Substitutions in a nanobody designed against a Bdelloidea alpha-amylase/branching enzyme domain protein

The target was an alpha-amylase/branching enzyme C-terminal all beta domain-containing protein from Bdelloidea, possibly a single domain of it: MLDWSKATKYSGILQLYRNLIELRRNKQKNTRGLMGQNIRVFHTNDQTKVIAYHRWMEGGPGDDVIVVANFSTQSFDSYTIGFPNSGTWELRFNSDWKGYCEDFTNKGYSTTAHEGECDGLPCQGNVGLGPYSLIILSQ

The starting binder was a nanobody (VHH), numbered here sequentially along its chain: QVQLQESGGGLVQAGGSLRLSCAASGSISRFNDMGWYRQAPGKQRELVAVIMSSLTGDADSVKGRFTISRDNAKNTVYLQMDSLRPEDTAVYYCNAEEYSPDRKEYWGQGTQVTVSS

Folding the sequences together gives this model.
């Protein structure tokens, strides 16, 4: 008898990798910066275990990409980071998304950044982060 | 206040297809996730399929048979159900969650899907 619980786990993980490959290739035309050579790690917090970095090719909507990774067991309903531009930053990927596994915490969400210096960037906004998870945001 | 209205349910023979629609009274671009759940008699409600932006996920029991999609211009989310089985018989509910820390949810009233063998 095949172990269908393992088949369930593997299919969710496979979908996760497929989604990442699509974003890396800019299939939805909203993550061009992931094909670019520019990267800046702008947030490192040893207490929360959160790292954030900015990828871009030319910058601007559809190009600037913000990646936030949480290496801890703690989840954050609202965690403040810097952003290079104001406005809506849409959630393009959430490794803790319930679409991959129903019992994932699903803490990530799209956010709005406002003017106000943070992390050496001109704007700031809040993000949601599940434990041991990564989110990708773009405009 | 957003309202979600399901349609497209009904009676169908095993192996057949149905397409469910979930029309929202407002823009669906405000939602972080939209999806479909189902509840069979005597069972707990379970996730069937969910969509975030263009990313989709589905339950293993329906994998390869059901496809979720959305049309932002029509403020509608669809569930295409192919190769239906008697085990798919349930009330199907549309669900949407706002993008915010409080994760406000909206549910439709449900539409019955009955698959006869």
């Amino acid at each position: 008898m095949l172990d269908w619980s393992k088949a369930t786990k593997y299919s969710g993980i496979l979908q996760l990798y497929r989604n990442l490959i699509e974003l890396r290739r800019n299939k939805q035309k909203n993550t061009r910066g992931l094909m670019g050579q520019n990267i800046r790690v702008f947030h490192t917090n040893d207490q929360t275990k959160v790292i954030a970095y900015h990828r871009w090719m030319e910058g601007g909507p559809g190009d600037d990409v913000i990646v936030v990774a949480n290496f801890s067991t703690q989840s954050f309903d609202s965690y403040t980071i810097g952003f290079p531009n104001s406005g809506t930053w849409e959630l393009r990927f959430n490794s803790d998304w319930k679409g991959y596994c129903e019992d994932f915490t699903n803490k990530g969400y799209s956010t709005t950044a406002h003017e106000g210096e943070c992390d050496g960037l001109p704007c700031q906004g809040n993000v949601g982060l599940g434990p041991y998870s990564l989110i990708i945001l773009s405009q | 206040q957003v309202q979600l209205q399901e349609s497209g349910g009904g009676l169908v023979q095993a192996g057949g297809s149905l397409r469910l629609s979930c029309a929202a009274s407002g823009s669906i671009s405000r939602f972080n996730d939209m999806g479909w759940y189902r509840q069979a008699p005597g069972k707990q409600r379970e996730l069937v399929a969910v969509i975030m932006s263009s990313l989709t996920g589905d339950a293993d029991s329906v994998k390869g048979r059901f496809t979720i999609s959305r049309d932002n211009a029509k403020n509608t989310v669809y569930l295409q159900m192919d190769s239906l089985r008697p085990e798919d018989t349930a009330v199907y509910y549309c669900n949407a969650e706002e993008y915010s820390p409080d994760r406000k949810e909206y549910w439709g009233q449900g539409t019955q899907v009955t698959v006869s063998s």

Nothing was measured, so every structure and every statement about binding below is a computational prediction.

Trial 1 changed E to R at position 97, in the binder's CDR3, and was predicted to weaken binding. The glutamate had formed a salt bridge with target K98, whereas the arginine only grazed target N106 and G108. Binder D33 also lost its packing against K98, and binder R103 lost a hydrogen bond to the target's G108 backbone and sat near the like charge of target K107. Replacing an acid with a base probably suited this lysine-bearing loop poorly. The starting design remained the current lead.

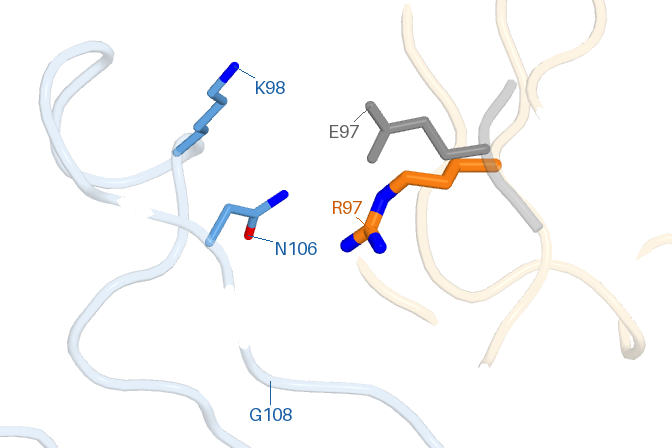
E to R at binder position 97, with the old side chain in gray, the new one in orange and target K98, N106 and G108 in blue. Only one of the repeated predictions is pictured each time, with dashes for its possible hydrogen bonds; the description keeps to bonds found in a majority of the models.

In trial 2, CDR3 received Y to N at position 99, and the modelled interface improved. The tyrosine had simply rested against target S110. The asparagine kept that contact and added a hydrogen bond to the S110 backbone, while binder P101 gained packing with target S78 and binder R103 with target N106. A small amide able to pair with the backbone seemed more useful here than an aromatic ring. This design became the current lead.

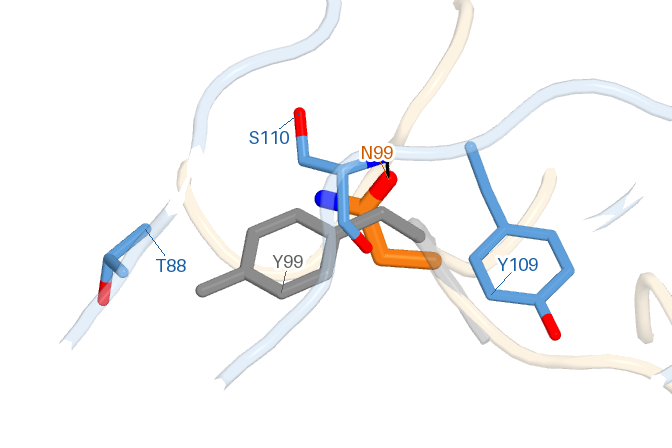
Y to N at binder position 99, with target T88, Y109 and S110.

Trial 3, R to L at position 103 in CDR3, scored below the current lead. The arginine had hydrogen-bonded to the backbone of target N106 and G108. Leucine lay against target K107 and Y109, but its side chain cannot donate hydrogen bonds, and the new nonpolar contact apparently did not make up for them. The arginine was kept.

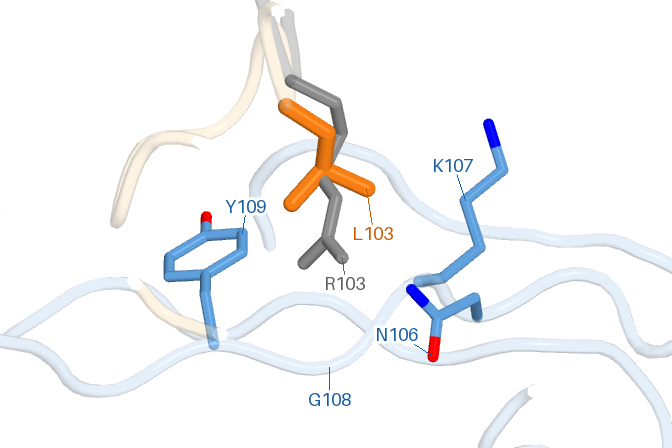
R to L at binder position 103, with target N106, K107, G108 and Y109.

Trial 4 substituted P to E at position 101, also in CDR3, and was predicted to be deleterious. The proline had nestled against target D77, S78 and Y109. Glutamate retained contact with S78 and Y109 and hydrogen-bonded to target S78 and N126, but no longer touched D77. Although other contacts appeared elsewhere, binder L47 lost its backbone hydrogen bond to target E102. Losing the proline's rigidity, or bringing an acid near D77, may have outweighed the gains, and the substitution was dropped.

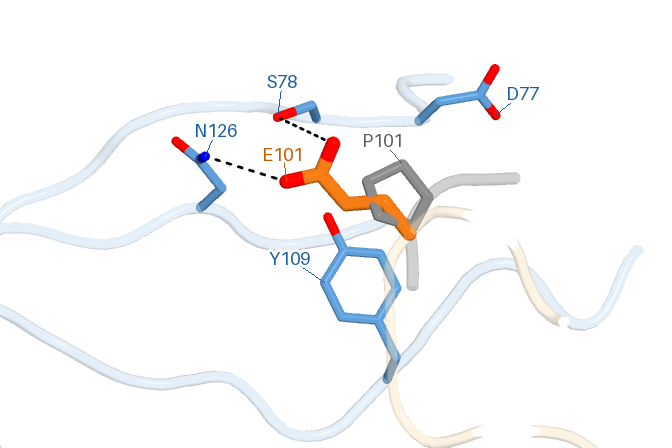
P to E at binder position 101, with target D77, S78, Y109 and N126.

For trial 5, T to R at position 56 in CDR2 was predicted to be neutral. Both side chains made only glancing contact with target Q15 and W97, and the one loss elsewhere was binder R103's packing against target N106. The longer, charged side chain appeared to find no partner, and the current lead stood.

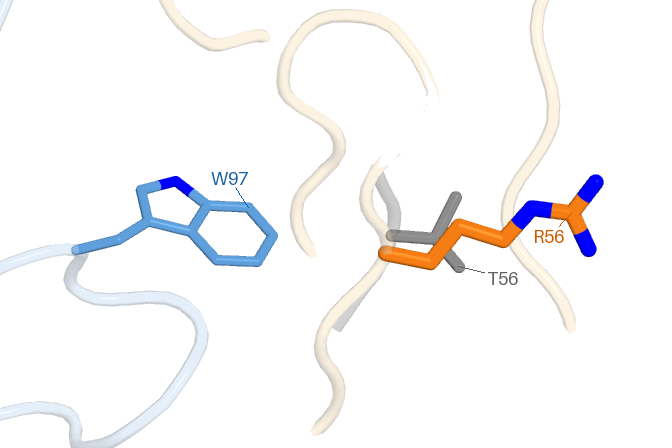
T to R at binder position 56, with target W97.

Trial 6 introduced S to D at position 54 in CDR2, which was predicted to strengthen binding. In the current lead the serine had hardly reached target Q28, while the aspartate sat against it. A somewhat larger polar side chain plausibly fitted this amide-rich loop more closely. The substitution was carried forward.

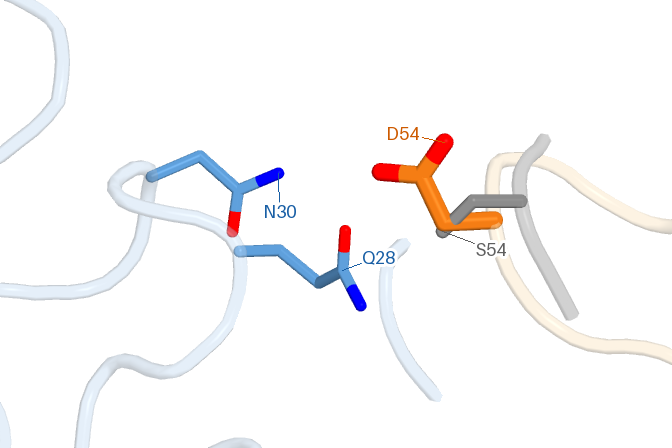
S to D at binder position 54, with target Q28 and N30.

With G to R at position 57 in CDR2, trial 7 was predicted to bind more weakly. The glycine had only skimmed target W97 and G99. Arginine pressed against both, as well as target Q15, and hydrogen-bonded to the backbone of target G99 and Y100. However, binder L47 lost both its backbone hydrogen bond and its packing with target E102, and binder P101 came away from target S78. The bulky side chain may have gained its local contacts by shifting the binder off established ones. Glycine stayed.

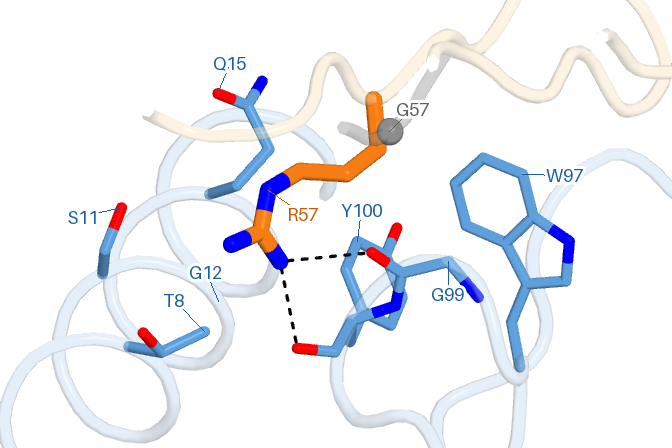
G to R at binder position 57, with target residues including Q15, W97, G99 and Y100.

Trial 8 made the CDR2 substitution M to S at position 52, and the modelled interface deteriorated. Methionine had spanned a largely hydrophobic patch formed by target L91, F93, N94 and W97, of which serine reached only W97. Hydrogen bonds from binder L47, S53 and D60 to target E102, R92 and S11, respectively, also disappeared. The long nonpolar side chain probably helped seat the whole binder, and it was retained.

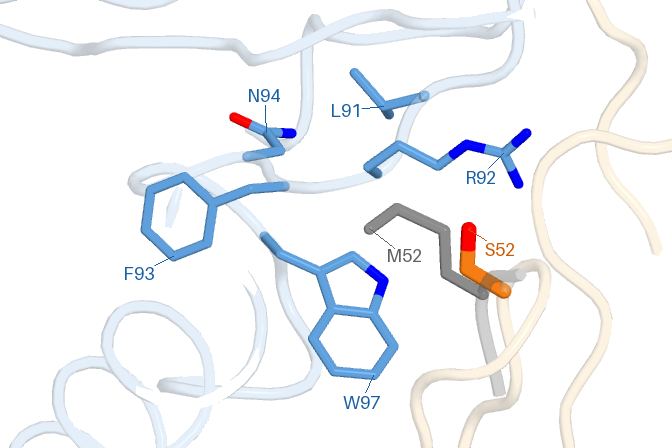
M to S at binder position 52, with target L91, R92, F93, N94 and W97.

Trial 9, P to T at position 101 in CDR3, was predicted to weaken binding. Threonine touched target Y109 but gave up the proline's contacts with target D77 and S78, and binder S53 lost its hydrogen bond to target R92. Since neutral threonine and acidic glutamate both fell short, charge alone could not explain this position, and proline's shape or its restraint of the loop was the likelier common factor. The current lead was unchanged.

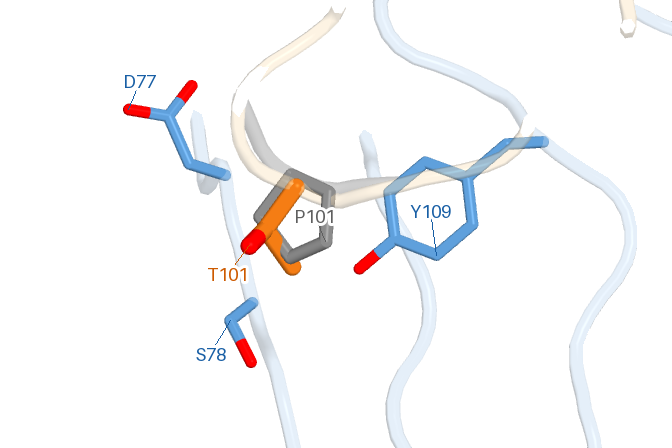
P to T at binder position 101, with target D77, S78 and Y109.

In trial 10, N to S at position 32 in CDR1 scored about level with the current lead. Serine lost the asparagine's hydrogen bond to the backbone of target G108 but still lay against target Y109, which binder N99 now touched as well. The hydrogen bond seemed dispensable, though with no gain the substitution was not adopted.

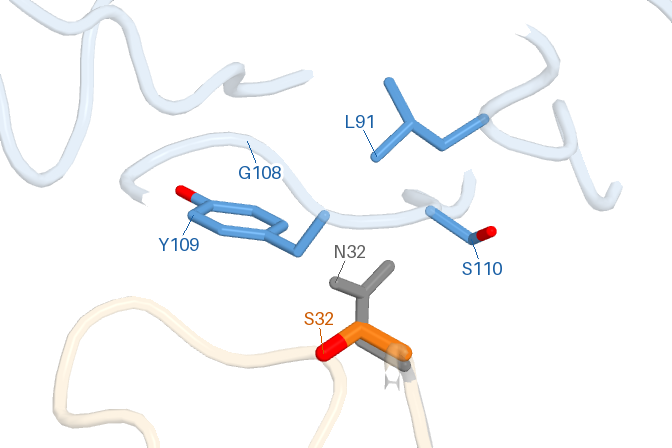
N to S at binder position 32, with target L91, G108, Y109 and S110.

Trial 11 tried N to G at position 32 and was predicted to leave binding essentially unchanged. Glycine made no lasting contact with the target, giving up both the G108 hydrogen bond and the Y109 packing. Together with the serine result, this suggested that the CDR1 asparagine contributed little despite its contacts. It remained in the current lead.

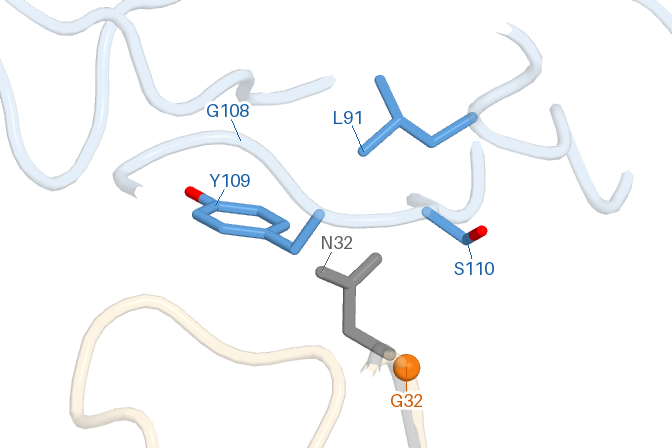
N to G at binder position 32, with target L91, G108, Y109 and S110.

Trial 12 made E to D at position 97 in CDR3, a substitution predicted to be beneficial. Aspartate preserved the salt bridge with target K98 and gave up a hydrogen bond the glutamate had been making to target N106, while binder N99 gained contact with target Y109. The contacts did not fully explain the improvement, although a shorter acid may have held the salt bridge with less loss of flexibility. Alongside the arginine result, it pointed to a preference for negative charge here. This became the current lead.

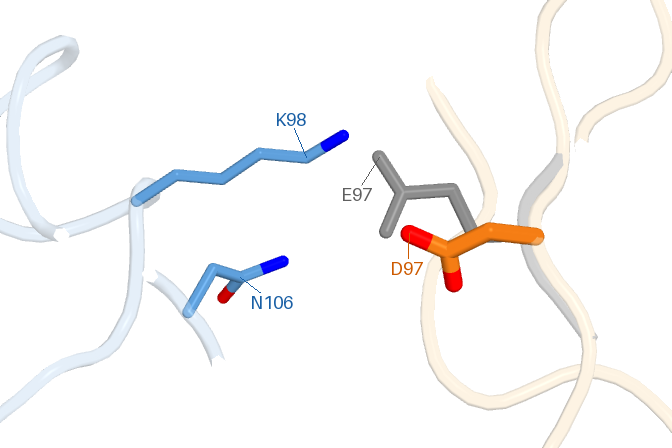
E to D at binder position 97, with target K98 and N106.

Trial 13, S to H at position 100 in CDR3, was predicted to bind more weakly. Neither residue did more than brush target Y109, but the flanking binder residues lost contacts, N99 with target Y109 and P101 with target D77. The larger side chain may have acted indirectly by disturbing the loop. Serine was kept.

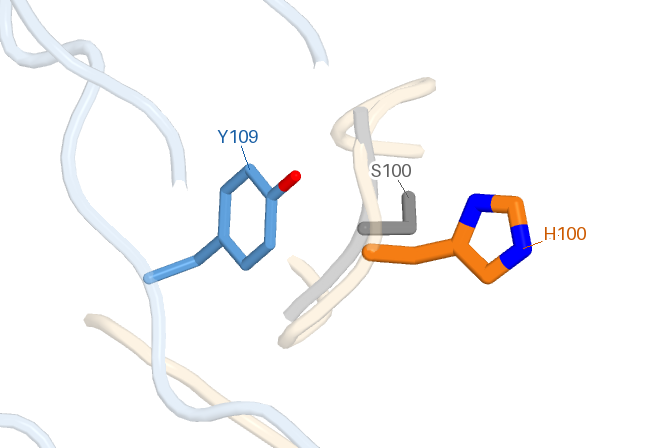
S to H at binder position 100, with target Y109.

Trial 14 substituted N to L at position 99 in CDR3 and scored far below the current lead. Leucine still touched target S110 but lost the asparagine's hydrogen bond to its backbone and the contact with target Y109. Binder R103 also lost its hydrogen bonds to the backbone of target K107 and G108. A purely nonpolar side chain at this polar site seemed to loosen CDR3 more widely, and it was discarded.

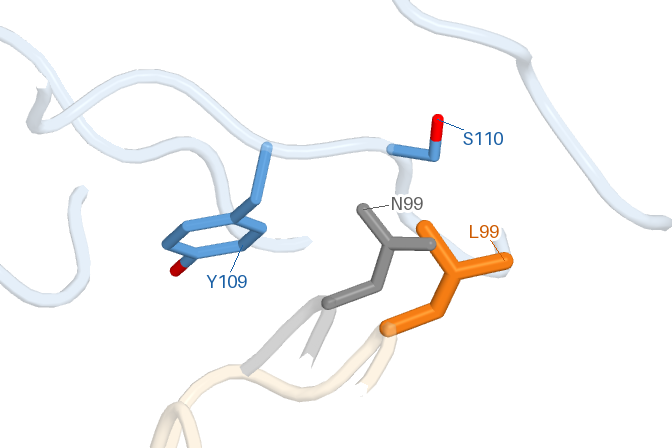
N to L at binder position 99, with target Y109 and S110.

In trial 15, D to I at position 33 in CDR1 was predicted to be strongly deleterious. The aspartate had hydrogen-bonded to target W97 and N106 while lying against target K98. With isoleucine, the binder could not be placed reliably on the target, so there were no new contacts to interpret. The aspartate probably served as a polar anchor that a branched hydrocarbon could not replace, and it was retained.

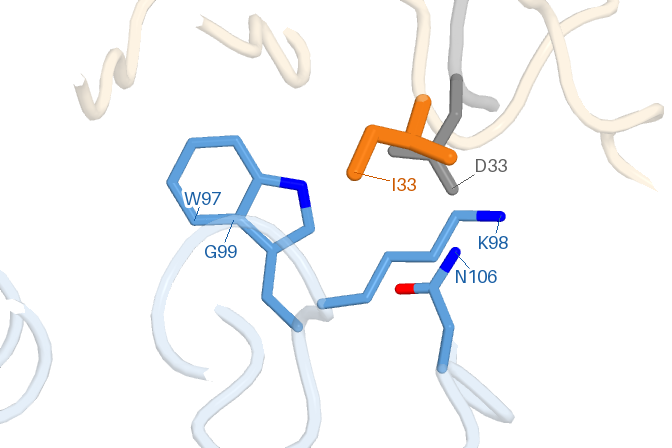
D to I at binder position 33, with target W97, K98, G99 and N106.

Trial 16 combined D to Y at position 58 in CDR2 with N to R at position 99 in CDR3, and the pair was predicted to strengthen binding. The aspartate had made no persistent target contact, and the tyrosine only grazed target G99. The arginine stayed against target S110 and, in place of the asparagine's backbone hydrogen bond and Y109 contact, formed a salt bridge with target E90. Binder N32 gained a hydrogen bond to the S110 backbone, binder K63 gained one to target S11, and binder R103 met target Y109, while binder M52 lost contact with target F93. The salt bridge was a plausible contributor, but neither substitution was tried alone, so the credit could not be divided. Both were carried forward.

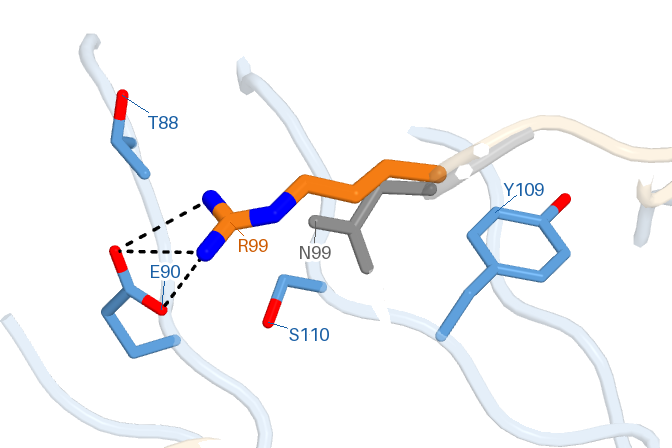
N to R at binder position 99, with target T88, E90, Y109 and S110.

That design was the best overall, with a confidently modelled interface and predicted binding far better than the start. It carried S to D at position 54, D to Y at position 58, E to D at position 97 and Y to R at position 99. In its model, binder D54 also hydrogen-bonded to target N30.

The final sequence was: QVQLQESGGGLVQAGGSLRLSCAASGSISRFNDMGWYRQAPGKQRELVAVIMSDLTGYADSVKGRFTISRDNAKNTVYLQMDSLRPEDTAVYYCNADERSPDRKEYWGQGTQVTVSS

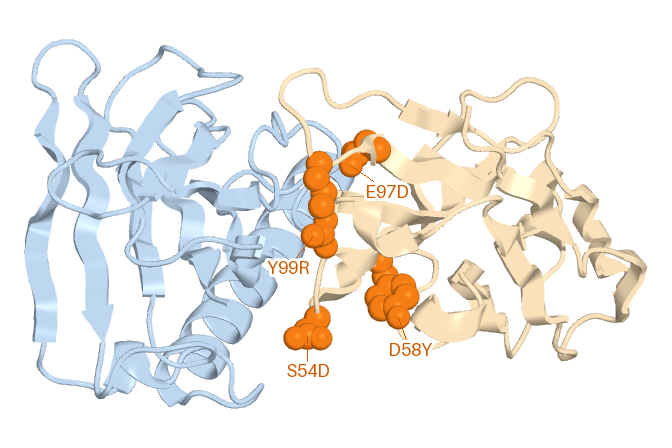
The whole final complex, with the target in pale blue, the binder in pale orange and the side chains that differ from the start as orange spheres.

Overall, the predictions favored short acids facing the target loop that holds W97 and K98: binder D33 to hydrogen-bond with target W97 and N106, and binder D97 to pair with target K98. They favored a long nonpolar side chain at binder position 52, against target L91 and W97, and aspartate at binder position 54, beside target Q28 and N30. In CDR3, they favored proline at 101 against target D77, S78 and Y109, and arginine at 103 to bond with the target backbone from N106 to G108. Binder position 99 did best with a polar side chain that found a partner, either asparagine at the target's S110 backbone or, tested only alongside binder Y58, arginine at target E90. Binder framework residues Y37, L47, D60 and K63 also touched the target but were never varied, while binder positions 32 and 56 tolerated the replacements tried.

The predictions disfavored aliphatic replacements at binder positions 33, 99 and 103, a positive charge at 97, a small polar residue at 52, replacing the proline at 101, and added bulk at 57 or 100. New local contacts were no guarantee of better predicted binding, especially when established ones were lost elsewhere.